Tuning a minibinder against an ArsR-type helix-turn-helix protein

A binder for this site has to cover a nonpolar surface of leucines and aromatic rings while accommodating the charged side chains and exposed loop backbone around it. Burying hydrocarbon is generally favorable, but burying a polar group costs energy unless it finds a partner. The target is an HTH ArsR-type domain-containing protein from Candidatus Woesearchaeota, and the binder is a helical miniprotein of 66 residues. All structures and outcomes here are computed predictions, judged at the interface, and none is measured.

Target sequence: MQMSAKQTPKQTLASARHSPRMLAAFYKALGDEQRLAILRQLAQQGEQCICDIAHSLGRDQSVAYRHIRMLEAAGLVLTRKDGPYLLCRIAPGAKKHLEEPPCLKASRRR

Starting binder: PSLFEKAMMRFARGNPEKAAKRHGMSEEDVVKLMYRYFFGEDEEEKEKAKRALSRVMADYLKEANQ

Computed backbone of the complex, before any changes:
Amino acid sequence: MQMSAKQTPKQTLASARHSPRMLAAFYKALGDEQRLAILRQLAQQGEQCICDIAHSLGRDQSVAYRHIRMLEAAGLVLTRKDGPYLLCRIAPGAKKHLEEPPCLKASRRR
Amino acid sequence: PSLFEKAMMRFARGNPEKAAKRHGMSEEDVVKLMYRYFFGEDEEEKEKAKRALSRVMADYLKEANQ
């Protein structure tokens, strides 16, 4: 039942209508320079361990972890444990937004 | 940190709903554009998203440039 082109973008962040709380978490996650850098790194390089993320930021892992938690709360990042490692990746729902173009200049060509 | 990303941070911290509405966009459209900017598959796609976002964030781009 995956892969419906009609409602995919909304179900990832909060089925259908985003609550004010979910939208606030999304914008809060994007309001920090280091969190933006994390998103770019994960988008470009794929799944990374938190150690590599911390290294790229020049911060210790506890700081990187805090950023990851905020990104995870916003639905942008998922984590999984692999033994001693915490692996981070772009959430699958985030990729679905790329499959549906925004309604910009092409708003209903007639 | 680029000027555009500084503006994005300020936009996100401000009132995104009001800014999007002023430019005829839903918050959903803004979310889609931000995903395309960060996670787009090629530079052309990301640049198109950046241009669209720049219109919504015009005032913040001026503030970030100062």

Each round mutates the parent sequence, meaning the best binder so far, and compares the variant with it.

Round 1 makes Lys46Glu in the binder's fourth helix, where the lysine has no steady contact with the target. Assuming the binder acquires this mutation, the complex is predicted to be less stable. The variant has no reliable docked position, and the parent stays. Direct contacts do not explain the result, though reversing a charge could disturb the binder's own fold or its longer-range electrostatics.

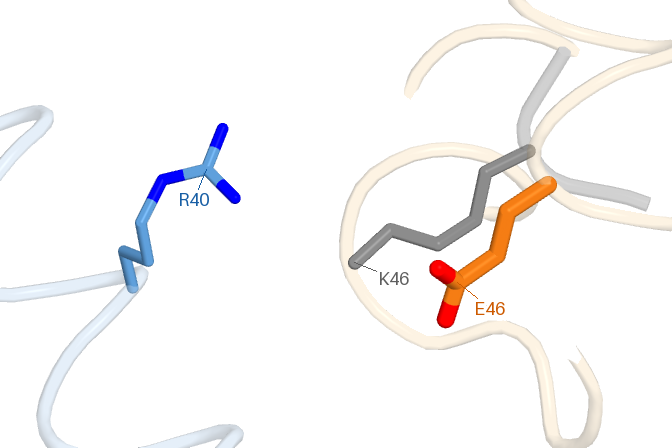
Lys46Glu near the target's Arg40, with the old side chain in gray, the new one in orange and target residues in blue. Dashes in these pictures mark polar contacts in a single prediction; the discussion ignores those that don't recur across predictions.

Round 2 makes Arg36Leu in the third helix. The arginine hydrogen-bonds to the backbone of the target's Leu98 and Glu100 and rests against Leu98 and Pro102. All told, the variant is predicted to bind no differently, so it is not kept. The leucine finds no lasting partner, and the binder's Phe38 loses touch with the target's Arg40. Those hydrogen bonds may bring little net gain, since water can also satisfy an exposed loop.

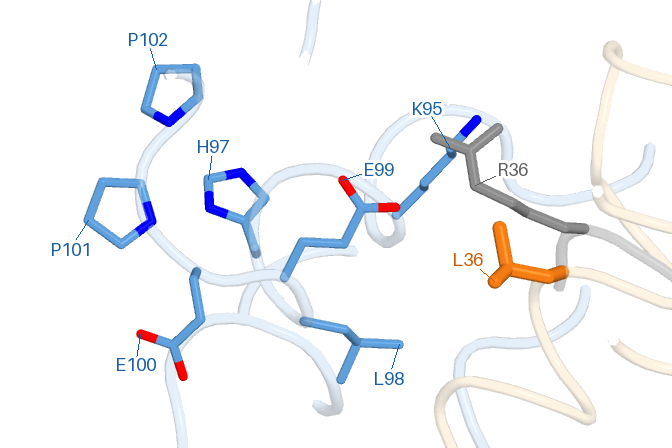
Arg36Leu beside the target's Lys95 and the stretch from His97 to Pro102.

Round 3 combines Arg13Gln + Lys32Tyr. Arg13, in the first helix, lies against the target's Gly31 and hydrogen-bonds to its backbone. Lys32, in the third, forms a salt bridge with the target's Glu100 and touches Pro102. Relative to the parent sequence, the variant is predicted to bind worse and is dropped. No dependable placement emerges. Removing positive charge near the target's acidic residues may contribute, but neither mutation can be singled out.

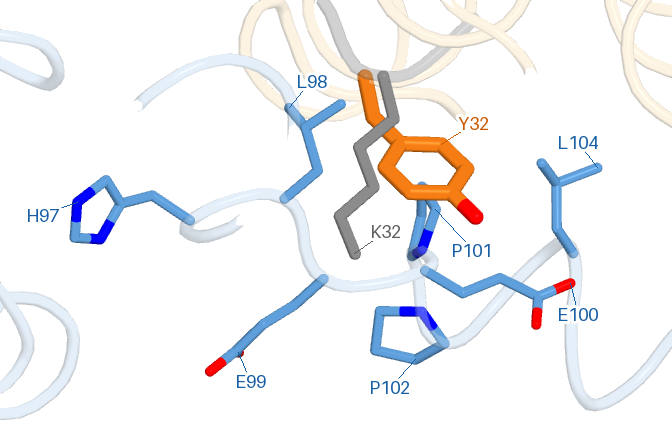
Lys32Tyr with the target's His97 through Pro102 and Leu104.

Round 4 makes Phe38Lys in the third helix, replacing a ring that leans on the target's Leu36 and Arg40. Under this mutation, predicted affinity goes down, and the parent stands. The complex can no longer be modelled with confidence. A plausible reason is that lysine brings a charge into leucine-rich surroundings, and a positive one close to the target's arginine.

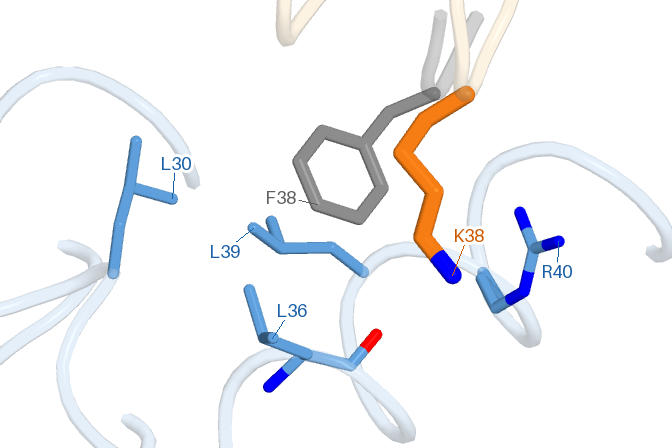
Phe38Lys, overlaid on the parent's pose, with the target's Leu30, Leu36, Leu39 and Arg40.

Round 5 makes the neighboring mutation Phe39Leu. This phenylalanine sits among the target's Leu39, Ala43, Ile90 and Leu98. Leucine in this part of the binding region has a neutral predicted influence on binding and is not adopted. It touches the target's Ile90 and Ala94, while the binder's Phe38 trades Arg40 for Leu30 on the target. The pocket appears to accept either nonpolar shape, with some local repacking.

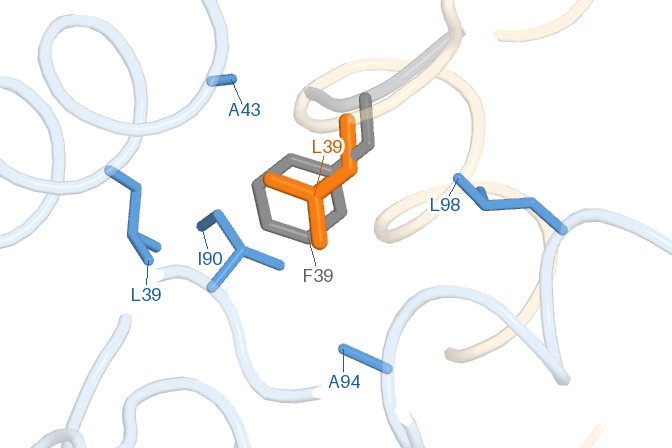
Phe39Leu among the target's Leu39, Ala43, Ile90, Ala94 and Leu98.

Round 6 makes Pro16Ala in the second helix, where the proline meets the target's Tyr27. This swap of small residues is expected to leave binding as it is, and the parent is retained. Alanine still meets Tyr27, but the binder shifts. Its Lys32 and Tyr35 reach the target's His97 and Glu99, respectively. Meanwhile its Pro1 leaves the target's Glu33, Met9 leaves Asp32, and Glu5 loses a salt bridge to Arg40. The gains and losses seem to cancel.

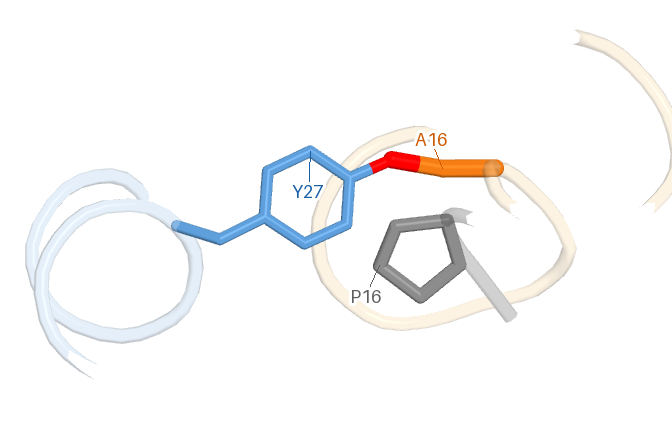
Pro16Ala next to the target's Tyr27.

Round 7 combines Glu5Gln + Ala12Lys in the first helix. Glu5 touches the target's Leu36 and pairs with Arg40, while Ala12 nestles against the target's Tyr27 and Leu30. If the binder takes on both, the modelled complex is less stable, so they are discarded. The variant settles into no trustworthy pose. Neutralizing the glutamate rules out its salt bridge, and lysine puts a long, charged chain in a nonpolar spot. Either could be responsible.

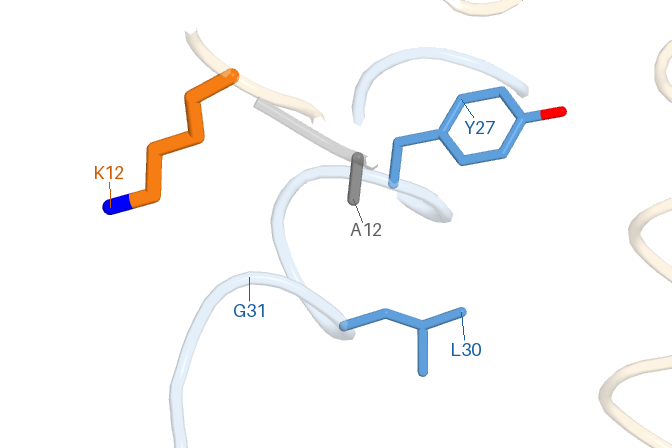
Ala12Lys, overlaid on the parent's pose, with the target's Tyr27, Leu30 and Gly31.

Round 8 makes Phe38Leu, again replacing the ring that lies against the target's Leu36 and Arg40. All told, this variant is predicted to bind more strongly, and it becomes the parent sequence. The leucine contacts the target's Leu30 instead. Taken with the lysine result, this suggests that the position suits a nonpolar side chain, and that a compact one fits more comfortably than a ring.

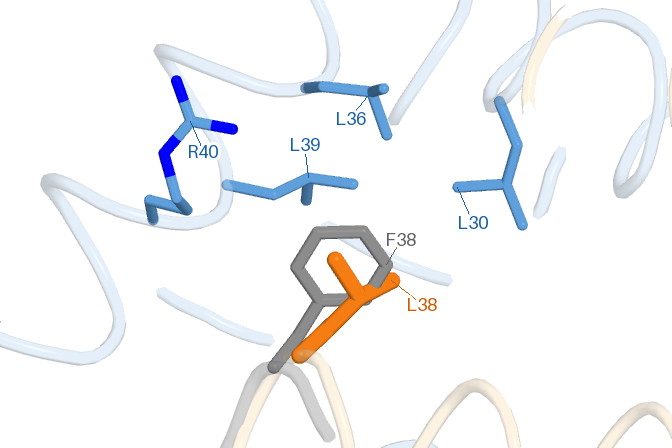
Phe38Leu with the target's Leu30, Leu36, Leu39 and Arg40.

Round 9 makes Lys32Gln, at the lysine that pairs with the target's Glu100. Relative to the new parent, the variant is expected to bind about the same and is not carried forward. Glutamine lies against the target's His97 and hydrogen-bonds to it, and the binder's Glu28 gains a hydrogen bond to the target's His18. The salt bridge therefore looks replaceable, as exposed ion pairs often are.

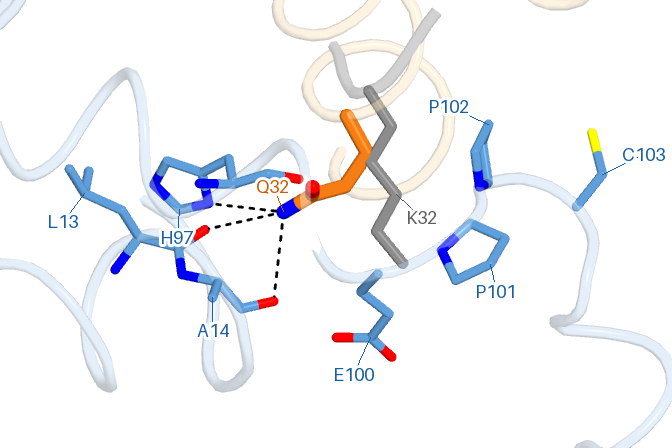
Lys32Gln near the target's Leu13, Ala14, His97 and Glu100 through Cys103.

Round 10 combines Met8Tyr + Arg36Phe. Met8, in the first helix, touches the target's Leu36, and Arg36 contacts the target's Leu98 and Pro102 while bonding to the loop backbone. Under these mutations, computed affinity falls sharply, and the parent stays. Yet the tyrosine reaches the target's Leu30 as well as Leu36, and the phenylalanine spreads over Leu98, Glu100, Pro101 and Pro102. Hydrogen bonds also appear from the binder's Glu27 to the target's Tyr27, involving backbone, and from its Tyr37 to the target's Arg40. Added contacts do not guarantee a better fit. The rings may crowd the interface or cover unsatisfied polar groups, but their effects cannot be separated.

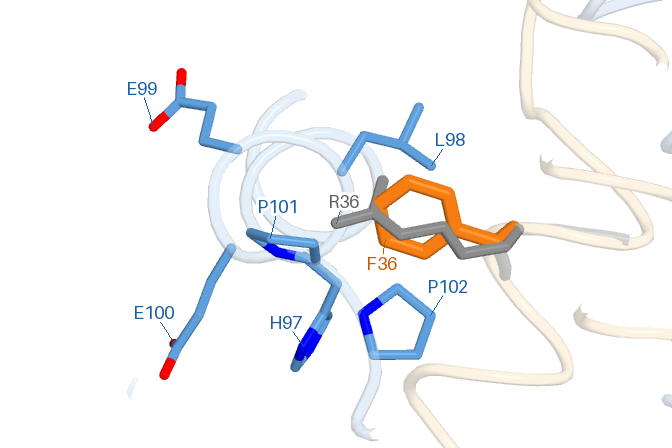
Arg36Phe along the target's His97 through Pro102.

Round 11 makes Tyr35Ala in the third helix. The tyrosine lies among the target's Phe26, Leu76, Ala94 and His97. Alanine here is predicted to disfavor binding, so the tyrosine remains. Only the His97 contact survives, although the binder's Glu27 and Val31 pick up contacts with the target's Tyr27. A methyl group probably leaves empty much of the space that the ring fills.

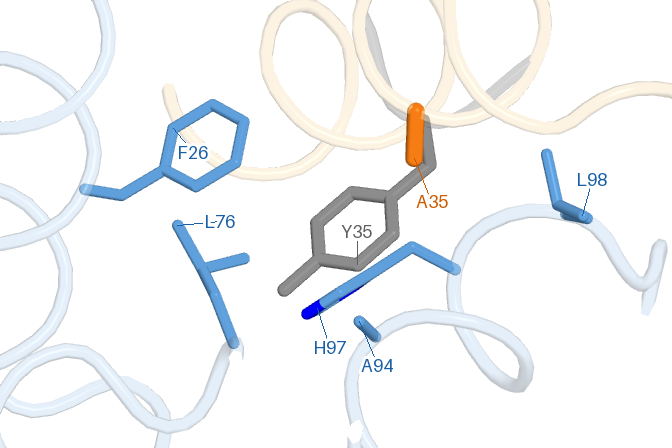
Tyr35Ala among the target's Phe26, Leu76, Ala94, His97 and Leu98.

Round 12 makes Met34Ile, also in the third helix, where methionine rests on the target's Phe26 and Leu30. This exchange of nonpolar residues greatly strengthens predicted binding and enters the parent sequence. Isoleucine keeps the same partners. Elsewhere, the binder's Phe11 gains contact with the target's Tyr27, and its Leu38 loses contact with Leu30. These small changes hardly explain so large a gain. Perhaps the branched, less flexible side chain fits more closely and gives up less freedom on binding.

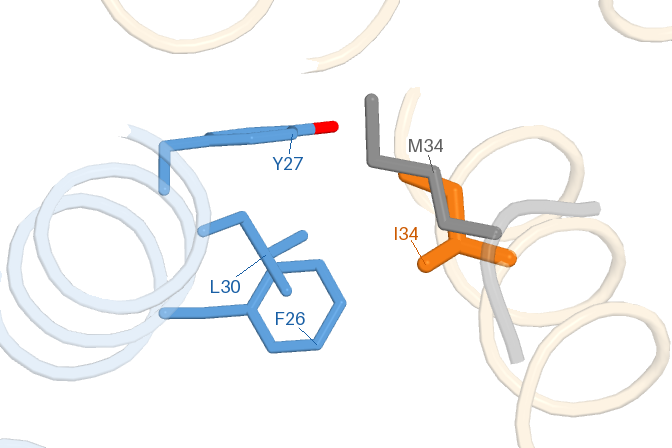
Met34Ile against the target's Phe26, Tyr27 and Leu30.

Round 13 makes Val31Arg, one helical turn away, at a valine that touches the target's Phe26. With arginine in the binder at this position, the complex is expected to be less stable, and the mutation is set aside. Arginine hydrogen-bonds to the target's His18 and lies along His18, Leu23 and Phe26. The new bond may not repay the cost of confining a long, charged side chain against a nonpolar surface.

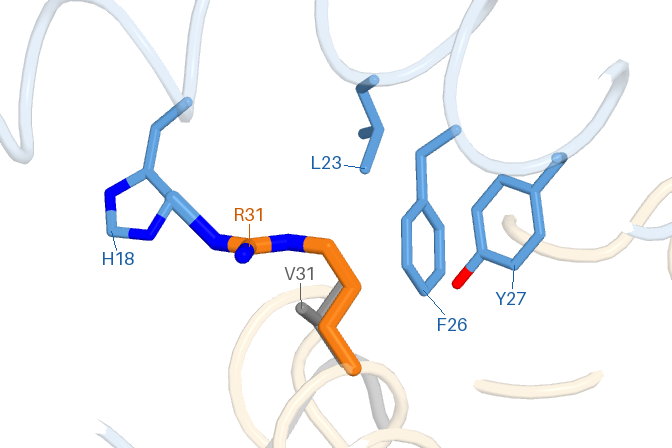
Val31Arg with the target's His18, Leu23, Phe26 and Tyr27.

Round 14 makes Lys32Arg. In the current parent, this lysine no longer has a steady partner on the target. Overall, the variant is predicted to bind no differently, and lysine stays. Arginine only grazes the target's His97 and Pro101, while the binder's Val31 gains contact with His18. As with glutamine, the position seems tolerant of another flexible polar side chain.

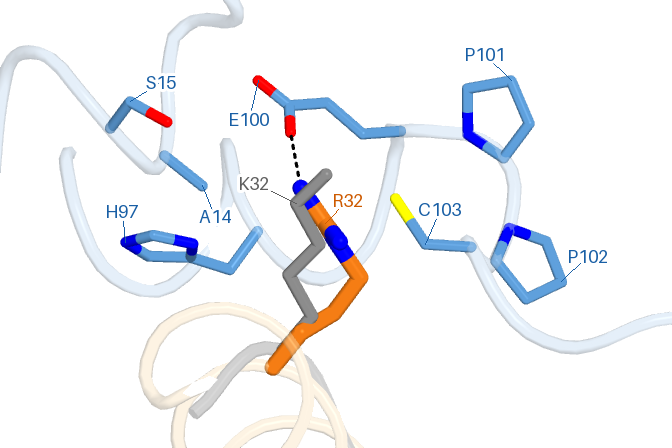
Lys32Arg near the target's Ala14, Ser15, His97 and Glu100 through Cys103.

Round 15 combines Ala12Phe + Glu28Gly. Ala12 sits against the target's Tyr27 and Leu30, and Glu28, in the third helix, just brushes the target's Arg17. Relative to the parent, the variant is predicted to bind much worse and is rejected. Phenylalanine extends to the target's Gly31 while keeping alanine's partners, glycine makes no stable contact, and the binder's Phe11 loses the target's Tyr27. The ring may wedge the helices apart, or glycine may loosen its own helix. The pairing leaves the cause open.

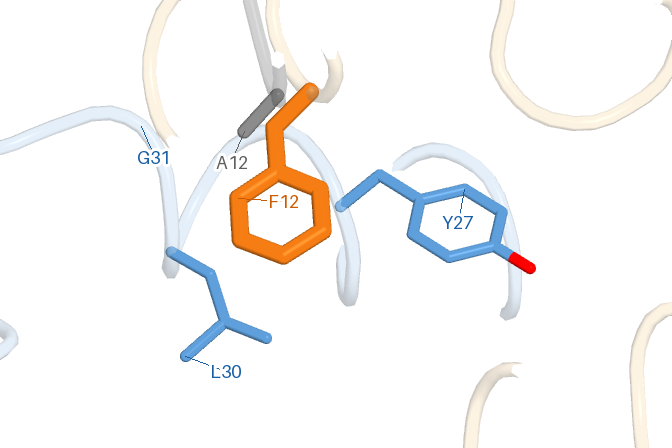
Ala12Phe with the target's Tyr27, Leu30 and Gly31.

Round 16 makes His23Gln in the second helix, where the histidine has no persistent target contact. Under this mutation, predicted affinity holds steady, and the parent is unchanged. Glutamine makes no steady contact either, consistent with a mild polar substitution away from the interface.

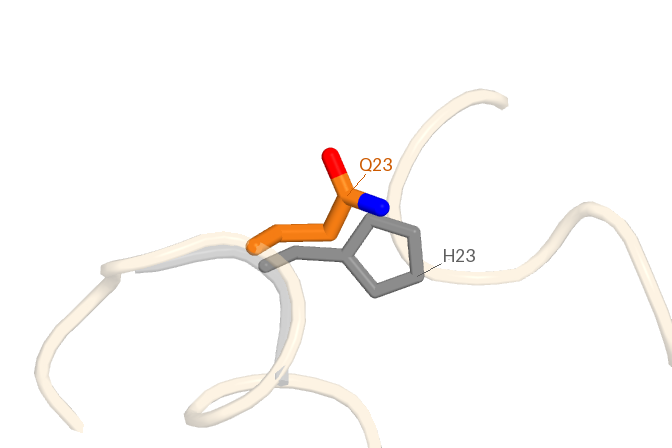
His23Gln, with no target residue near enough to be drawn.

Round 17 combines Met8Leu + Met9Val in the first helix. Met8 touches the target's Leu36, and Met9 lies across the target's Gly31, Asp32, Glu33 and Leu36. Together, these mutations in the binding region are predicted to favor binding, and both are kept. Each new residue retains its predecessor's partners. The binder's Glu28 also gains a hydrogen bond to the target's His18, and its Ile34 reaches Tyr27. Shorter, branched side chains may let the binder seat more closely, though neither mutation can be credited alone.

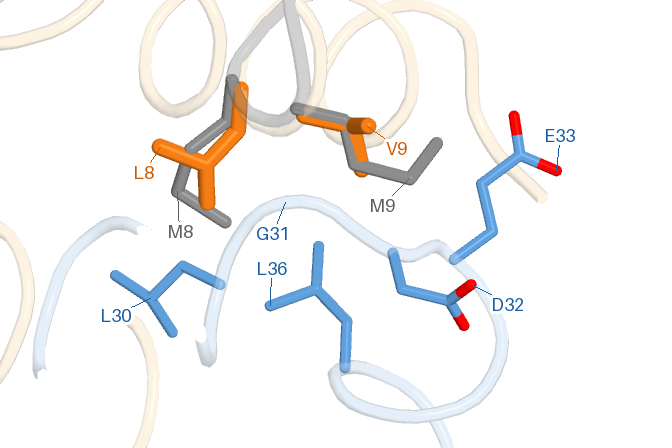
Met8Leu + Met9Val beside the target's Leu30, Gly31, Asp32, Glu33 and Leu36.

The best design overall carries Met8Leu + Met9Val + Met34Ile + Phe38Leu. Its interface is modelled with confidence, and it is predicted to bind far better than the starting binder.

Final binder: PSLFEKALVRFARGNPEKAAKRHGMSEEDVVKLIYRYLFGEDEEEKEKAKRALSRVMADYLKEANQ

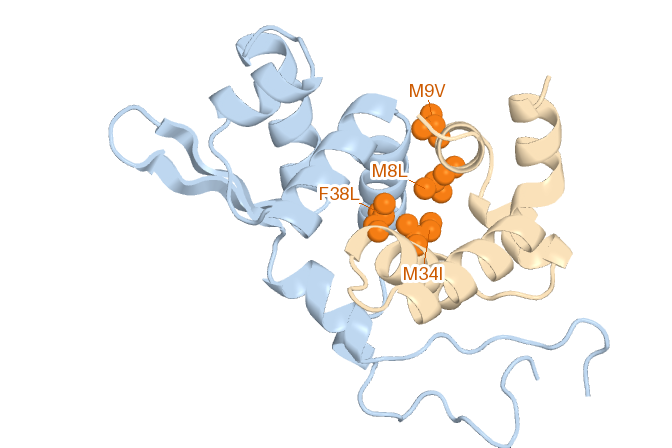
The final complex, with the target in pale blue, the binder in pale orange and the side chains that differ from the start as orange spheres.

For this target, the predictions favor a closely fitted nonpolar interface built on the binder's first and third helices. On the third, they favor branched Ile34 over the target's Phe26, Tyr27 and Leu30, and a large ring such as Tyr35 among the target's Phe26, Leu76, Ala94 and His97. Small, nonpolar Val31 suits the target's Phe26, and position 39 accepts phenylalanine or leucine near the target's Ile90. Leucine is preferred at position 38, even though it ends with no steady target contact. On the first helix, Leu8 and Val9 are favored as a pair around the target's Leu36, with little Ala12 against the target's Tyr27 and Leu30.

Polar contacts at the rim appear more negotiable. Position 32 tolerates glutamine or arginine, and position 36 tolerates leucine. The final model retains the links from the binder's Glu5 and Arg13 to the target's Arg40 and Gly31, but neither is tested alone. The predictions argue against lysine at 38, arginine at 31, alanine at 35 and glutamate at 46. On the weaker evidence of paired mutations, they also discourage bulk at 12 and aromatic rings at 8 and 36 together. Throughout, they reward well-fitting nonpolar side chains more than extra contacts.